# Substitutions in a minibinder against ribosomal protein uL23

The target is large ribosomal subunit protein uL23 from Spirochaetia.

Target sequence: MDYNDVIIRPVLSEKSTELSESAKYVFRVSLKANKHMIKKAVKEIFNVTAERVNVLIVRGKQKRVRHQYGITPAWKKAIVTLKEGEKIDLFENQ

Starting binder sequence: SEEAVEEVLRRLRRLRRRYRRLPPEEAMLYKFLKFRIVKSGDLEGVLRLIDRDYRDYPRRTRRVLRAYKRAIREVLAQ

Co-folded model of the target and the binder:
């Protein structure tokens, strides 16, 4: 699997914002991704070292899409804990 | 094209400075999208990613994403 496809997107929520204050970051990842692939992807994308990765499957939810109701697909959530003293540099400016 | 990618990155950087006081999660989204653009070089693929996988972000974040999409589209139209 290409490491460009391991991490799909950041998860942005009030809870994920609180976690980022303690060097924990939440991502949606490929269902086929394992912890090793996620650690490597985080290093490649953000140049930080993950100390721990916790993964879980989030079940689908009912929602409306263009006049239809359906169940959204399940997705894999990864909670990435960085090594002490590291954090993603959000102000690398430019 | 490499020139198109560079122009998109320049425009996204300008937009990022405009949004520099945003919550950390939105800044992380910028870094993630920048990485995808640089590694793939596929600007149309990035637009498709945003349109299909990023629709459930909060309204404020979607506004930022619309600005990013507009910048990418404008470069592709040149």
């Amino acid at each position: 699997m290409d490491y460009n496809d391991v991490i799909i997107r950041p998860v942005l929520s009030e809870k994920s914002t609180e976690l980022s204050e303690s060097a924990k970051y939440v991502f949606r990842v490929s269902l086929k991704a394992n912890k090793h692939m996620i650690k490597k992807a985080v290093k490649e994308i953000f140049n930080v070292t993950a100390e721990r990765v916790n993964v879980l499957i989030v079940r689908g939810k009912q929602k409306r899409v263009r006049h239809q109701y359906g169940i959204t697909p399940a997705w894999k959530k990864a909670i990435v804990t960085l090594k002490e003293g590291e954090k993603i540099d959000l102000f690398e400016n430019q | 094209s490499e020139e198109a990618v560079e122009e998109v990155l320049r425009r996204l950087r300008r937009l990022r400075r405009r949004y520099r006081r945003l919550p950390p999660e939105e800044a992380m989204l910028y870094k993630f999208l920048k990485f995808r653009i640089v590694k793939s070089g596929d600007l149309e693929g990035v637009l498709r990613l945003i349109d299909r996988d990023y629709r459930d972000y909060p309204r404020r974040t979607r506004r930022v994403l619309r600005a990013y999409k507009r910048a990418i589209r404008e470069v592709l139209a040149q």

All structures and binding effects described here are computed predictions, not measurements.

## Glu25 to Gln, Lys31 to Arg, Phe35 to Trp

This mutant's predicted binding surpasses that of the starting design. In a binder loop, Gln25 trades glutamate's hydrogen bond to target Thr17 for bonds to the backbone of target Val11 and Val26, plausibly because an amide can donate hydrogen bonds. In helix 2, Arg31 keeps lysine's bond to the target Asp89 backbone but loses the salt bridge to Glu92, while Trp35 packs against target Asn4 and Ile45. The substitutions share the credit and are all carried forward.

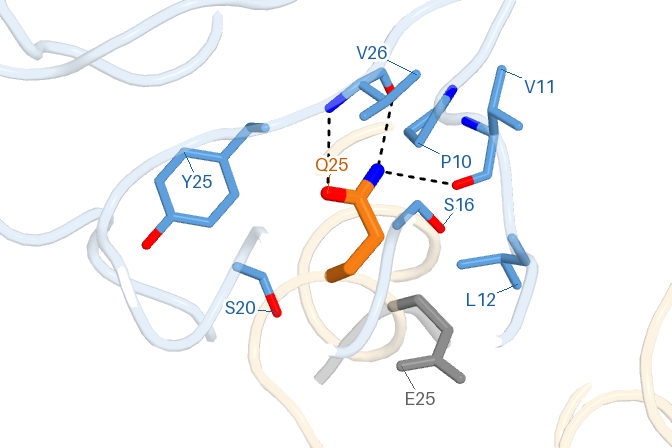
Glu25 to Gln near target Val11, Leu12 and Val26, with the old side chain gray, the new one orange and target residues blue. In every panel, a dashed line is a polar contact in that particular model; the text counts only contacts that most of the models share.

## Ala27 to Pro, Tyr30 to Lys, Lys39 to Glu

With these helix 2 substitutions, binding should weaken greatly relative to the best design so far. Pro27 still touches target Leu90, and position 30 has no steady contact before or after. Glu39, however, replaces packing on target Asn4 with a negative charge near target Glu44. Repulsion may contribute, as may proline's strain on a helix.

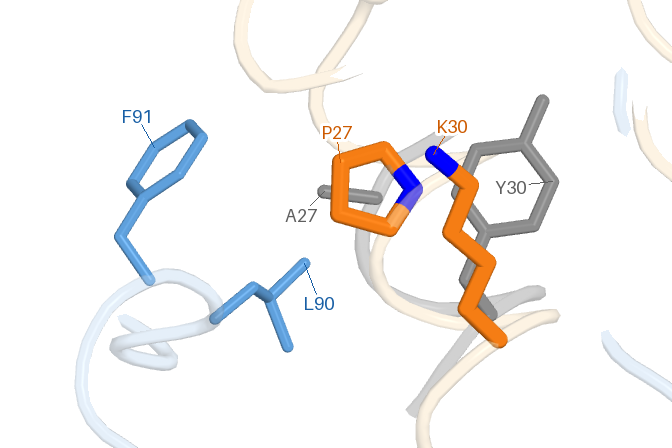
Ala27 to Pro and Tyr30 to Lys, with target Leu90 and Phe91.

## Gln25 to Tyr, Ala27 to Lys, Trp35 to Leu

The predicted verdict on this mutant is strongly unfavorable. Tyr25 rests on target Leu12 without glutamine's hydrogen bonds, and Lys27 only grazes target Leu90, where alanine packs. Leu35 exchanges target Asn4 for Phe46. The missing hydrogen bonds are one likely cost.

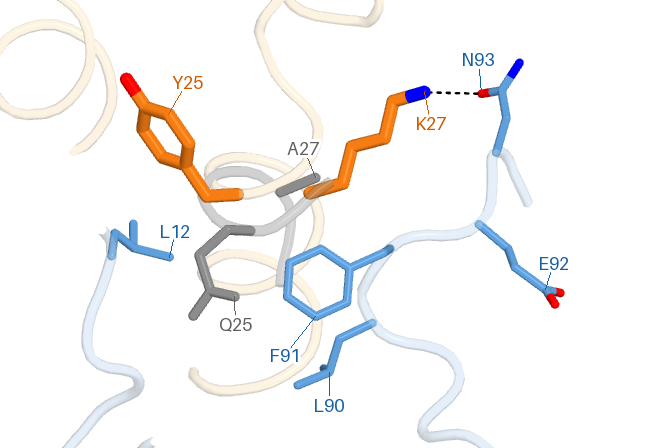
Gln25 to Tyr and Ala27 to Lys near target Leu12 and Leu90, with the old binder overlaid on the new pose.

## Gln25 to Glu, Met28 to Ile, Lys34 to Met

Predicted affinity falls below that of the best design so far. Glu25 returns to target Thr17 and gives up the backbone bonds. Ile28, in helix 2, stays on the target's hydrophobic patch but exchanges Phe27 and Ile88 for Leu90. Binder position 34 has little contact to lose.

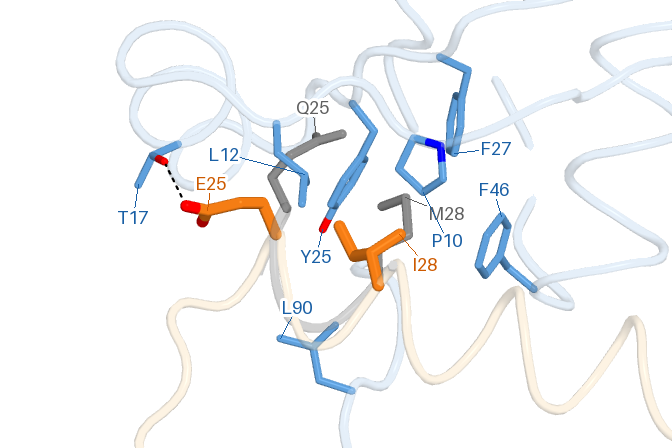
Gln25 to Glu and Met28 to Ile, with target Leu12, Thr17, Phe27 and Phe46.

## Gln25 to Glu, Arg31 to Lys, Lys34 to Met

These substitutions are estimated to diminish binding. Glu25 keeps only its packing on target Leu12, Lys31 loses arginine's hold on target Asp89 and Leu90, and Met34 makes no steady contact. Both Glu25 mutants fall short, which suggests that an amide suits this position better, although both also carry Met34.

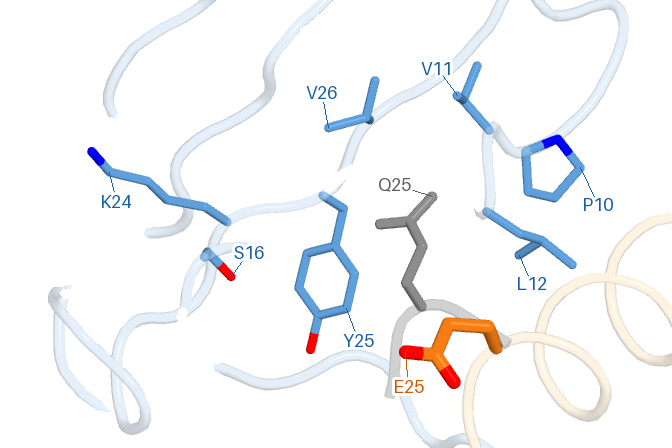
Gln25 to Glu beside target Val11, Leu12 and Val26.

## Gln25 to Arg, Arg31 to His, Arg36 to Asp

This mutant's predicted binding trails far behind the best design so far. All three original binder residues form hydrogen bonds to the target backbone, Arg36 doing so from helix 2 to target Asn4. The mutant cannot be placed reliably, so its contacts offer no explanation.

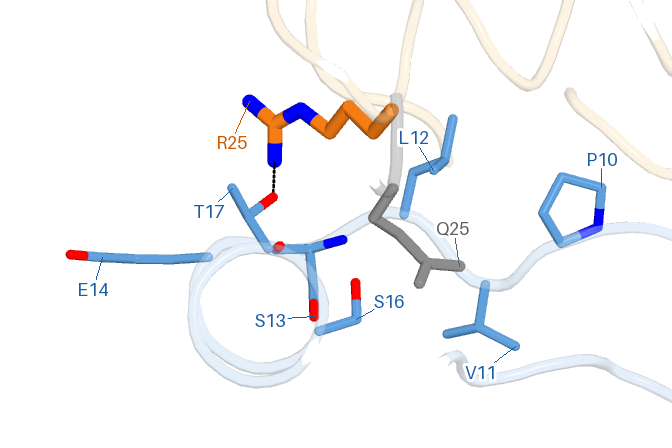
Gln25 to Arg, with target Val11, Leu12 and Ser16.

## Arg16 to Tyr, Gln25 to Arg, Arg31 to Leu

When these substitutions are applied, binding should weaken sharply. Tyr16, in helix 1, swaps packing on target Phe91 for a bond to the Leu90 backbone. Arg25 merely packs on target Leu12, and Leu31 keeps Leu90 but cannot bond to Asp89. The polar losses probably outweigh the gain.

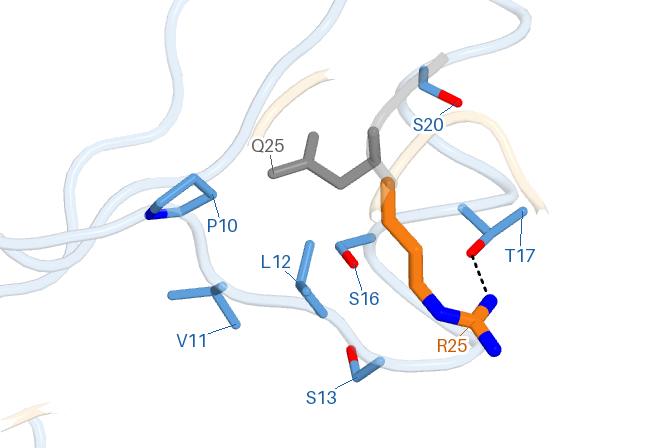
Gln25 to Arg near target Leu12, Ser16 and Ser20.

## Glu26 to Asn, Trp35 to Val, Asp53 to Tyr

The computed verdict here is very unfavorable. Asn26 loses contact with target Leu12, and the small Val35 reaches target Ile45 but not Asn4. In helix 3, Tyr53 packs on target Ile8, Arg9 and Arg28 at the expense of aspartate's salt bridge to Arg9. New salt bridges from binder Asp56 apparently do not compensate.

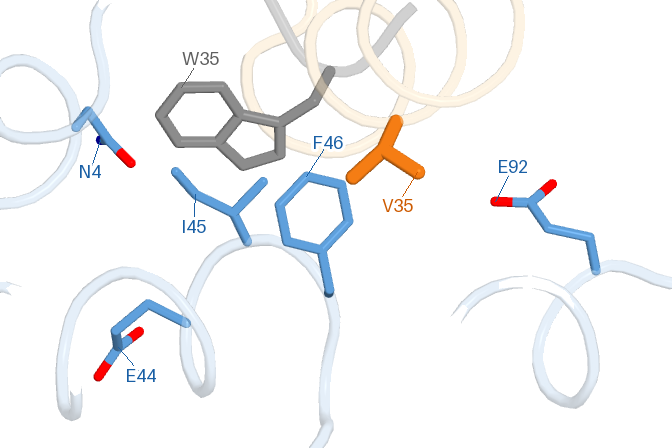
Trp35 to Val, with target Asn4, Ile45 and Phe46.

## Pro23 to His, Gln25 to Leu, Trp35 to Ile

Predicted affinity drops far below that of the best design so far. His23, in the loop, only brushes target Thr17, against which proline packs. Leu25 touches target Leu12 and Thr17, but its side chain cannot form hydrogen bonds. Ile35, like leucine earlier, contacts target Ile45 and Phe46, hinting that aliphatic packing is a poor replacement for a ring.

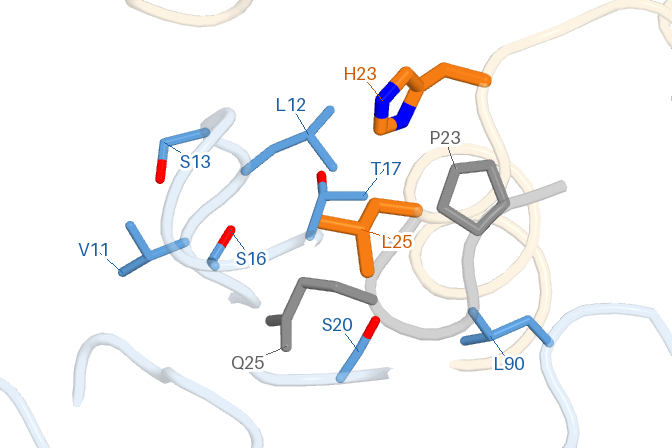
Gln25 to Leu and Pro23 to His near target Leu12, Ser16 and Thr17.

## Gln25 to Asn, Met28 to Val, Phe32 to Tyr

This combination is estimated to boost binding. Asn25 keeps an amide but now bonds to target Ser16 and Thr17. The compact Val28 retains methionine's partners, target Pro10, Tyr25, Phe27, Phe46 and Ile88. Tyr32, in helix 2, preserves most of phenylalanine's packing and adds hydrogen bonds to the backbone of target Ile7 and Ile8, a plausible benefit of its hydroxyl. None is tested alone, and all are carried forward.

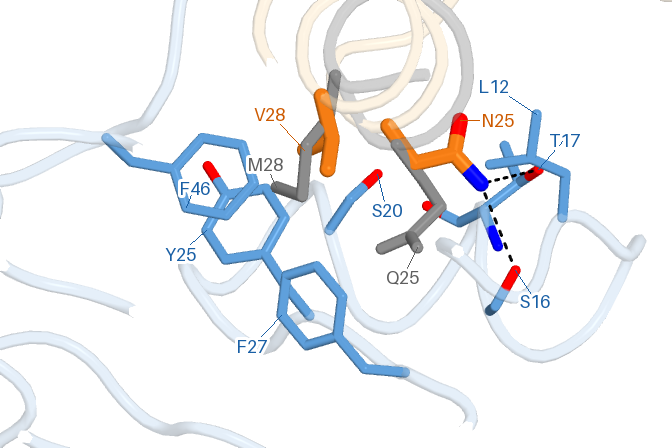
Gln25 to Asn and Met28 to Val, with target Ser16, Thr17, Tyr25, Phe27 and Phe46.

## Leu29 to Thr, Asp53 to Asn, Asp56 to Leu

Binding by this mutant is predicted to lag far behind the new best design. Thr29, in helix 2, loses leucine's packing on target Pro10 and Leu12. Asn53 and Leu56 contact target Ile8 and Arg28 respectively, both giving up salt bridges to Arg9. The binder shifts, perhaps because these anchors are gone.

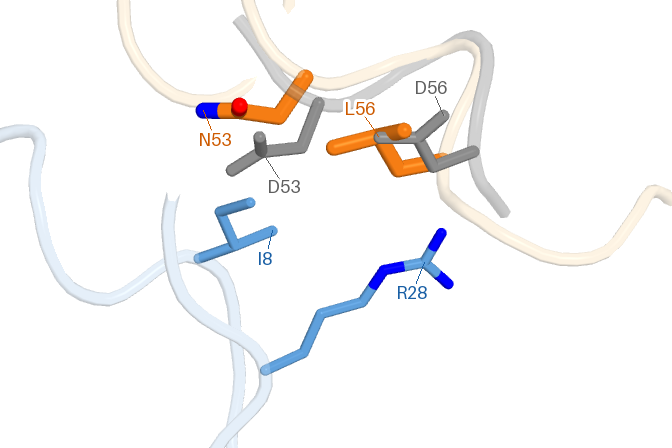
Asp56 to Leu and Asp53 to Asn near target Ile8 and Arg28, with the old binder overlaid on the new pose.

## Arg16 to Ala, Trp35 to Tyr, Arg73 to Glu

With these substitutions, binding should strengthen. Tyr35 keeps a ring on target Ile45 and trades tryptophan's contacts with Tyr3 and Asn4 for a hydrogen bond to Glu44. Ala16 surrenders most of arginine's contact with target Leu90 and Phe91, while position 73, in helix 4, has no steady contact either way. The new bond may explain the gain, but its effect is not isolated. All three are carried forward.

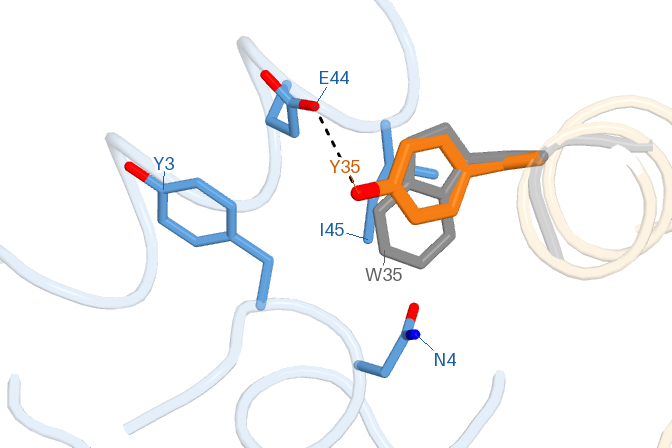
Trp35 to Tyr among target Tyr3, Asn4, Glu44 and Ile45.

## Leu29 to Met, Arg31 to Ile, Tyr35 to Lys

The predicted verdict on this mutant is decidedly unfavorable. Met29 preserves packing on target Leu12, but Ile31 loses arginine's bonds to the backbone of target Phe46 and Asp89. Lys35 touches target Ile45 without pairing with Glu44, so a complementary charge does not appear to replace tyrosine.

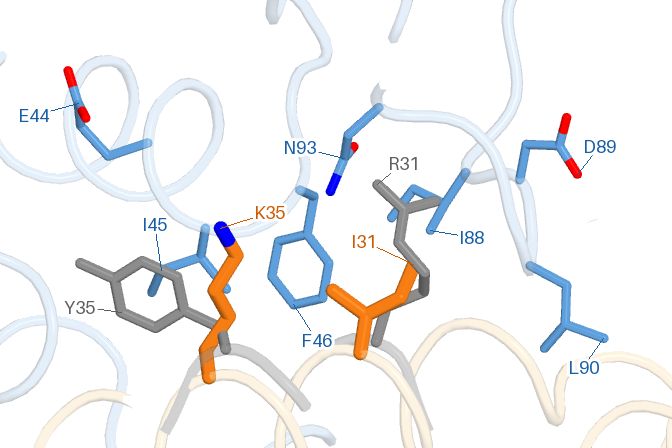
Arg31 to Ile and Tyr35 to Lys, with target Glu44, Ile45, Phe46 and Asp89.

## Arg20 to Ala, Tyr32 to Arg, Arg52 to Ala

Predicted affinity falls steeply from the best design so far. Before substitution, binder Arg20 packs on target Leu90, while binder Tyr32 and Arg52 bond to the target Ile8 backbone. No dependable pose emerges for the mutant. Placing a charge in the ring's largely hydrophobic site near target Arg9 could be costly, but that remains conjecture.

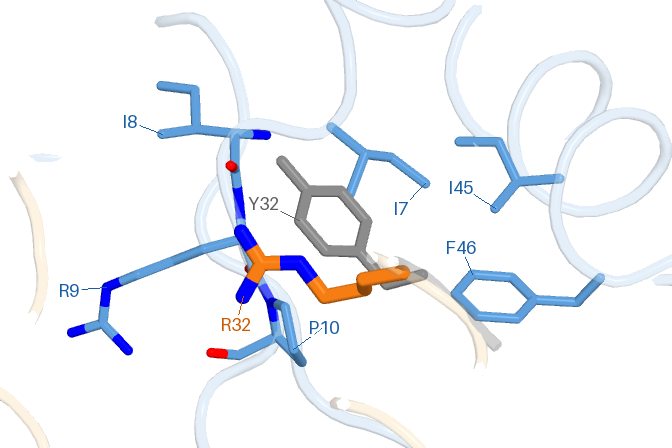
Tyr32 to Arg near target Ile7, Ile8, Arg9 and Pro10, with the mutant overlaid on the earlier design's pose.

## Val28 to Phe, Arg31 to Phe, Tyr35 to Phe

These substitutions are estimated to diminish binding greatly. Phe28 touches the same target residues as valine. Phe31 packs on target Phe46, Ile88 and Leu90 but loses the backbone bonds, and Phe35 lacks the hydroxyl that reaches target Glu44. Extra hydrophobic surface seems not to repay the lost hydrogen bonds.

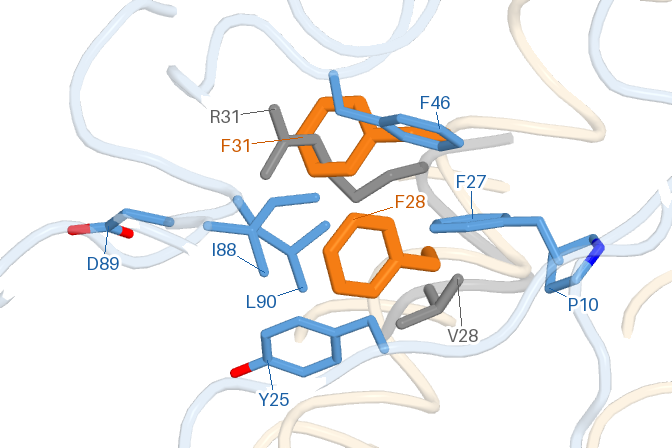
Val28 to Phe and Arg31 to Phe, with target Tyr25, Phe27, Phe46 and Ile88.

## Tyr35 to Asp, Arg36 to Tyr, Lys39 to Glu

This mutant's predicted binding trails that of the best design so far. Asp35 keeps target Ile45 but loses Glu44, whose charge it shares. Tyr36 and Glu39 make no steady contact, whereas their predecessors touch target Asn4, lysine only lightly. This end of helix 2 probably loses some grip.

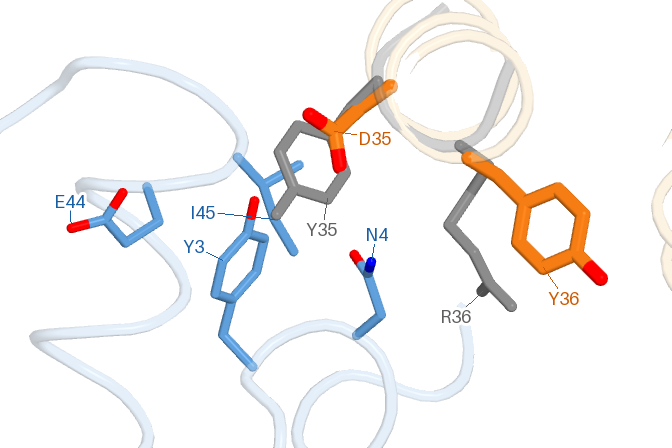
Tyr35 to Asp and Arg36 to Tyr near target Asn4, Glu44 and Ile45.

## Leu29 to Lys, Arg36 to Tyr, Arg52 to Lys

When these substitutions are applied, binding should weaken. Lys29 leaves target Leu12 to bond with the Ile8 backbone, while Lys52 moves its hydrogen bond from target Ile8 to Asp5. Tyr36, like arginine, packs on target Asn4. The binder adopts a different pose, which makes individual effects hard to assign.

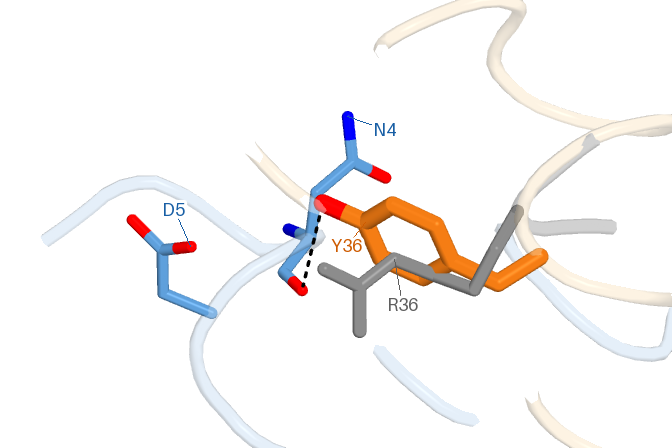
Arg36 to Tyr beside target Asn4 and Asp5.

## The final design

The best design overall is the mutant that introduces Ala16, Tyr35 and Glu73, and it inherits Asn25, Val28, Arg31 and Tyr32. Its interface is modelled with confidence, and its predicted binding far exceeds that of the starting design.

Final binder sequence: SEEAVEEVLRRLRRLARRYRRLPPNEAVLYRYLKYRIVKSGDLEGVLRLIDRDYRDYPRRTRRVLRAYKRAIEEVLAQ

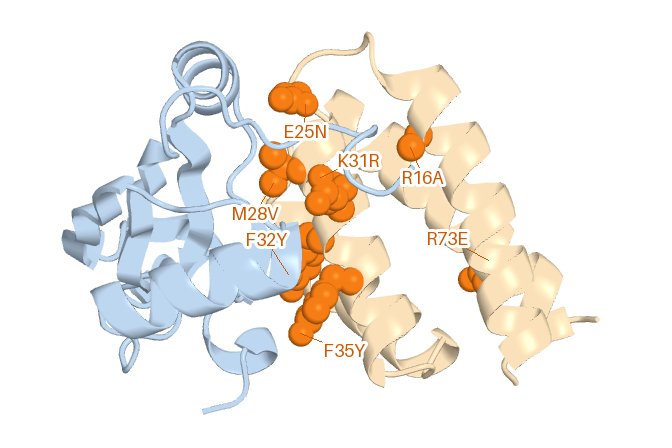
The final complex, with the target pale blue, the binder pale orange and side chains that differ from the start as orange spheres.

## What the target wants from a binder

Because the substitutions come in groups, each preference is an inference. The predictions favor an interface centered on binder helix 2, combining hydrophobic packing with well-placed hydrogen bonds. Binder position 28 suits a nonpolar side chain such as valine against target Pro10, Tyr25, Phe27, Phe46 and Ile88, with Leu29 covering target Leu12. Position 31 favors arginine, which reaches the backbone of target Phe46 and Asp89. Positions 32 and 35 favor tyrosines, whose rings pack while their hydroxyls can bond to the target Ile8 backbone and Glu44 respectively.

Around this core, the predictions favor an amide at binder position 25, although its contacts are less evident in the final model. They also favor keeping Ala27 against target Leu90, Arg52 at target Ile8 and Asp53 near target Arg9. They disfavor replacing the hydrogen-bonding residues at 25, 31 and 35 with purely hydrophobic ones, putting a charge at 32, adding acidic groups near target Glu44, and removing the aspartates that face target Arg9.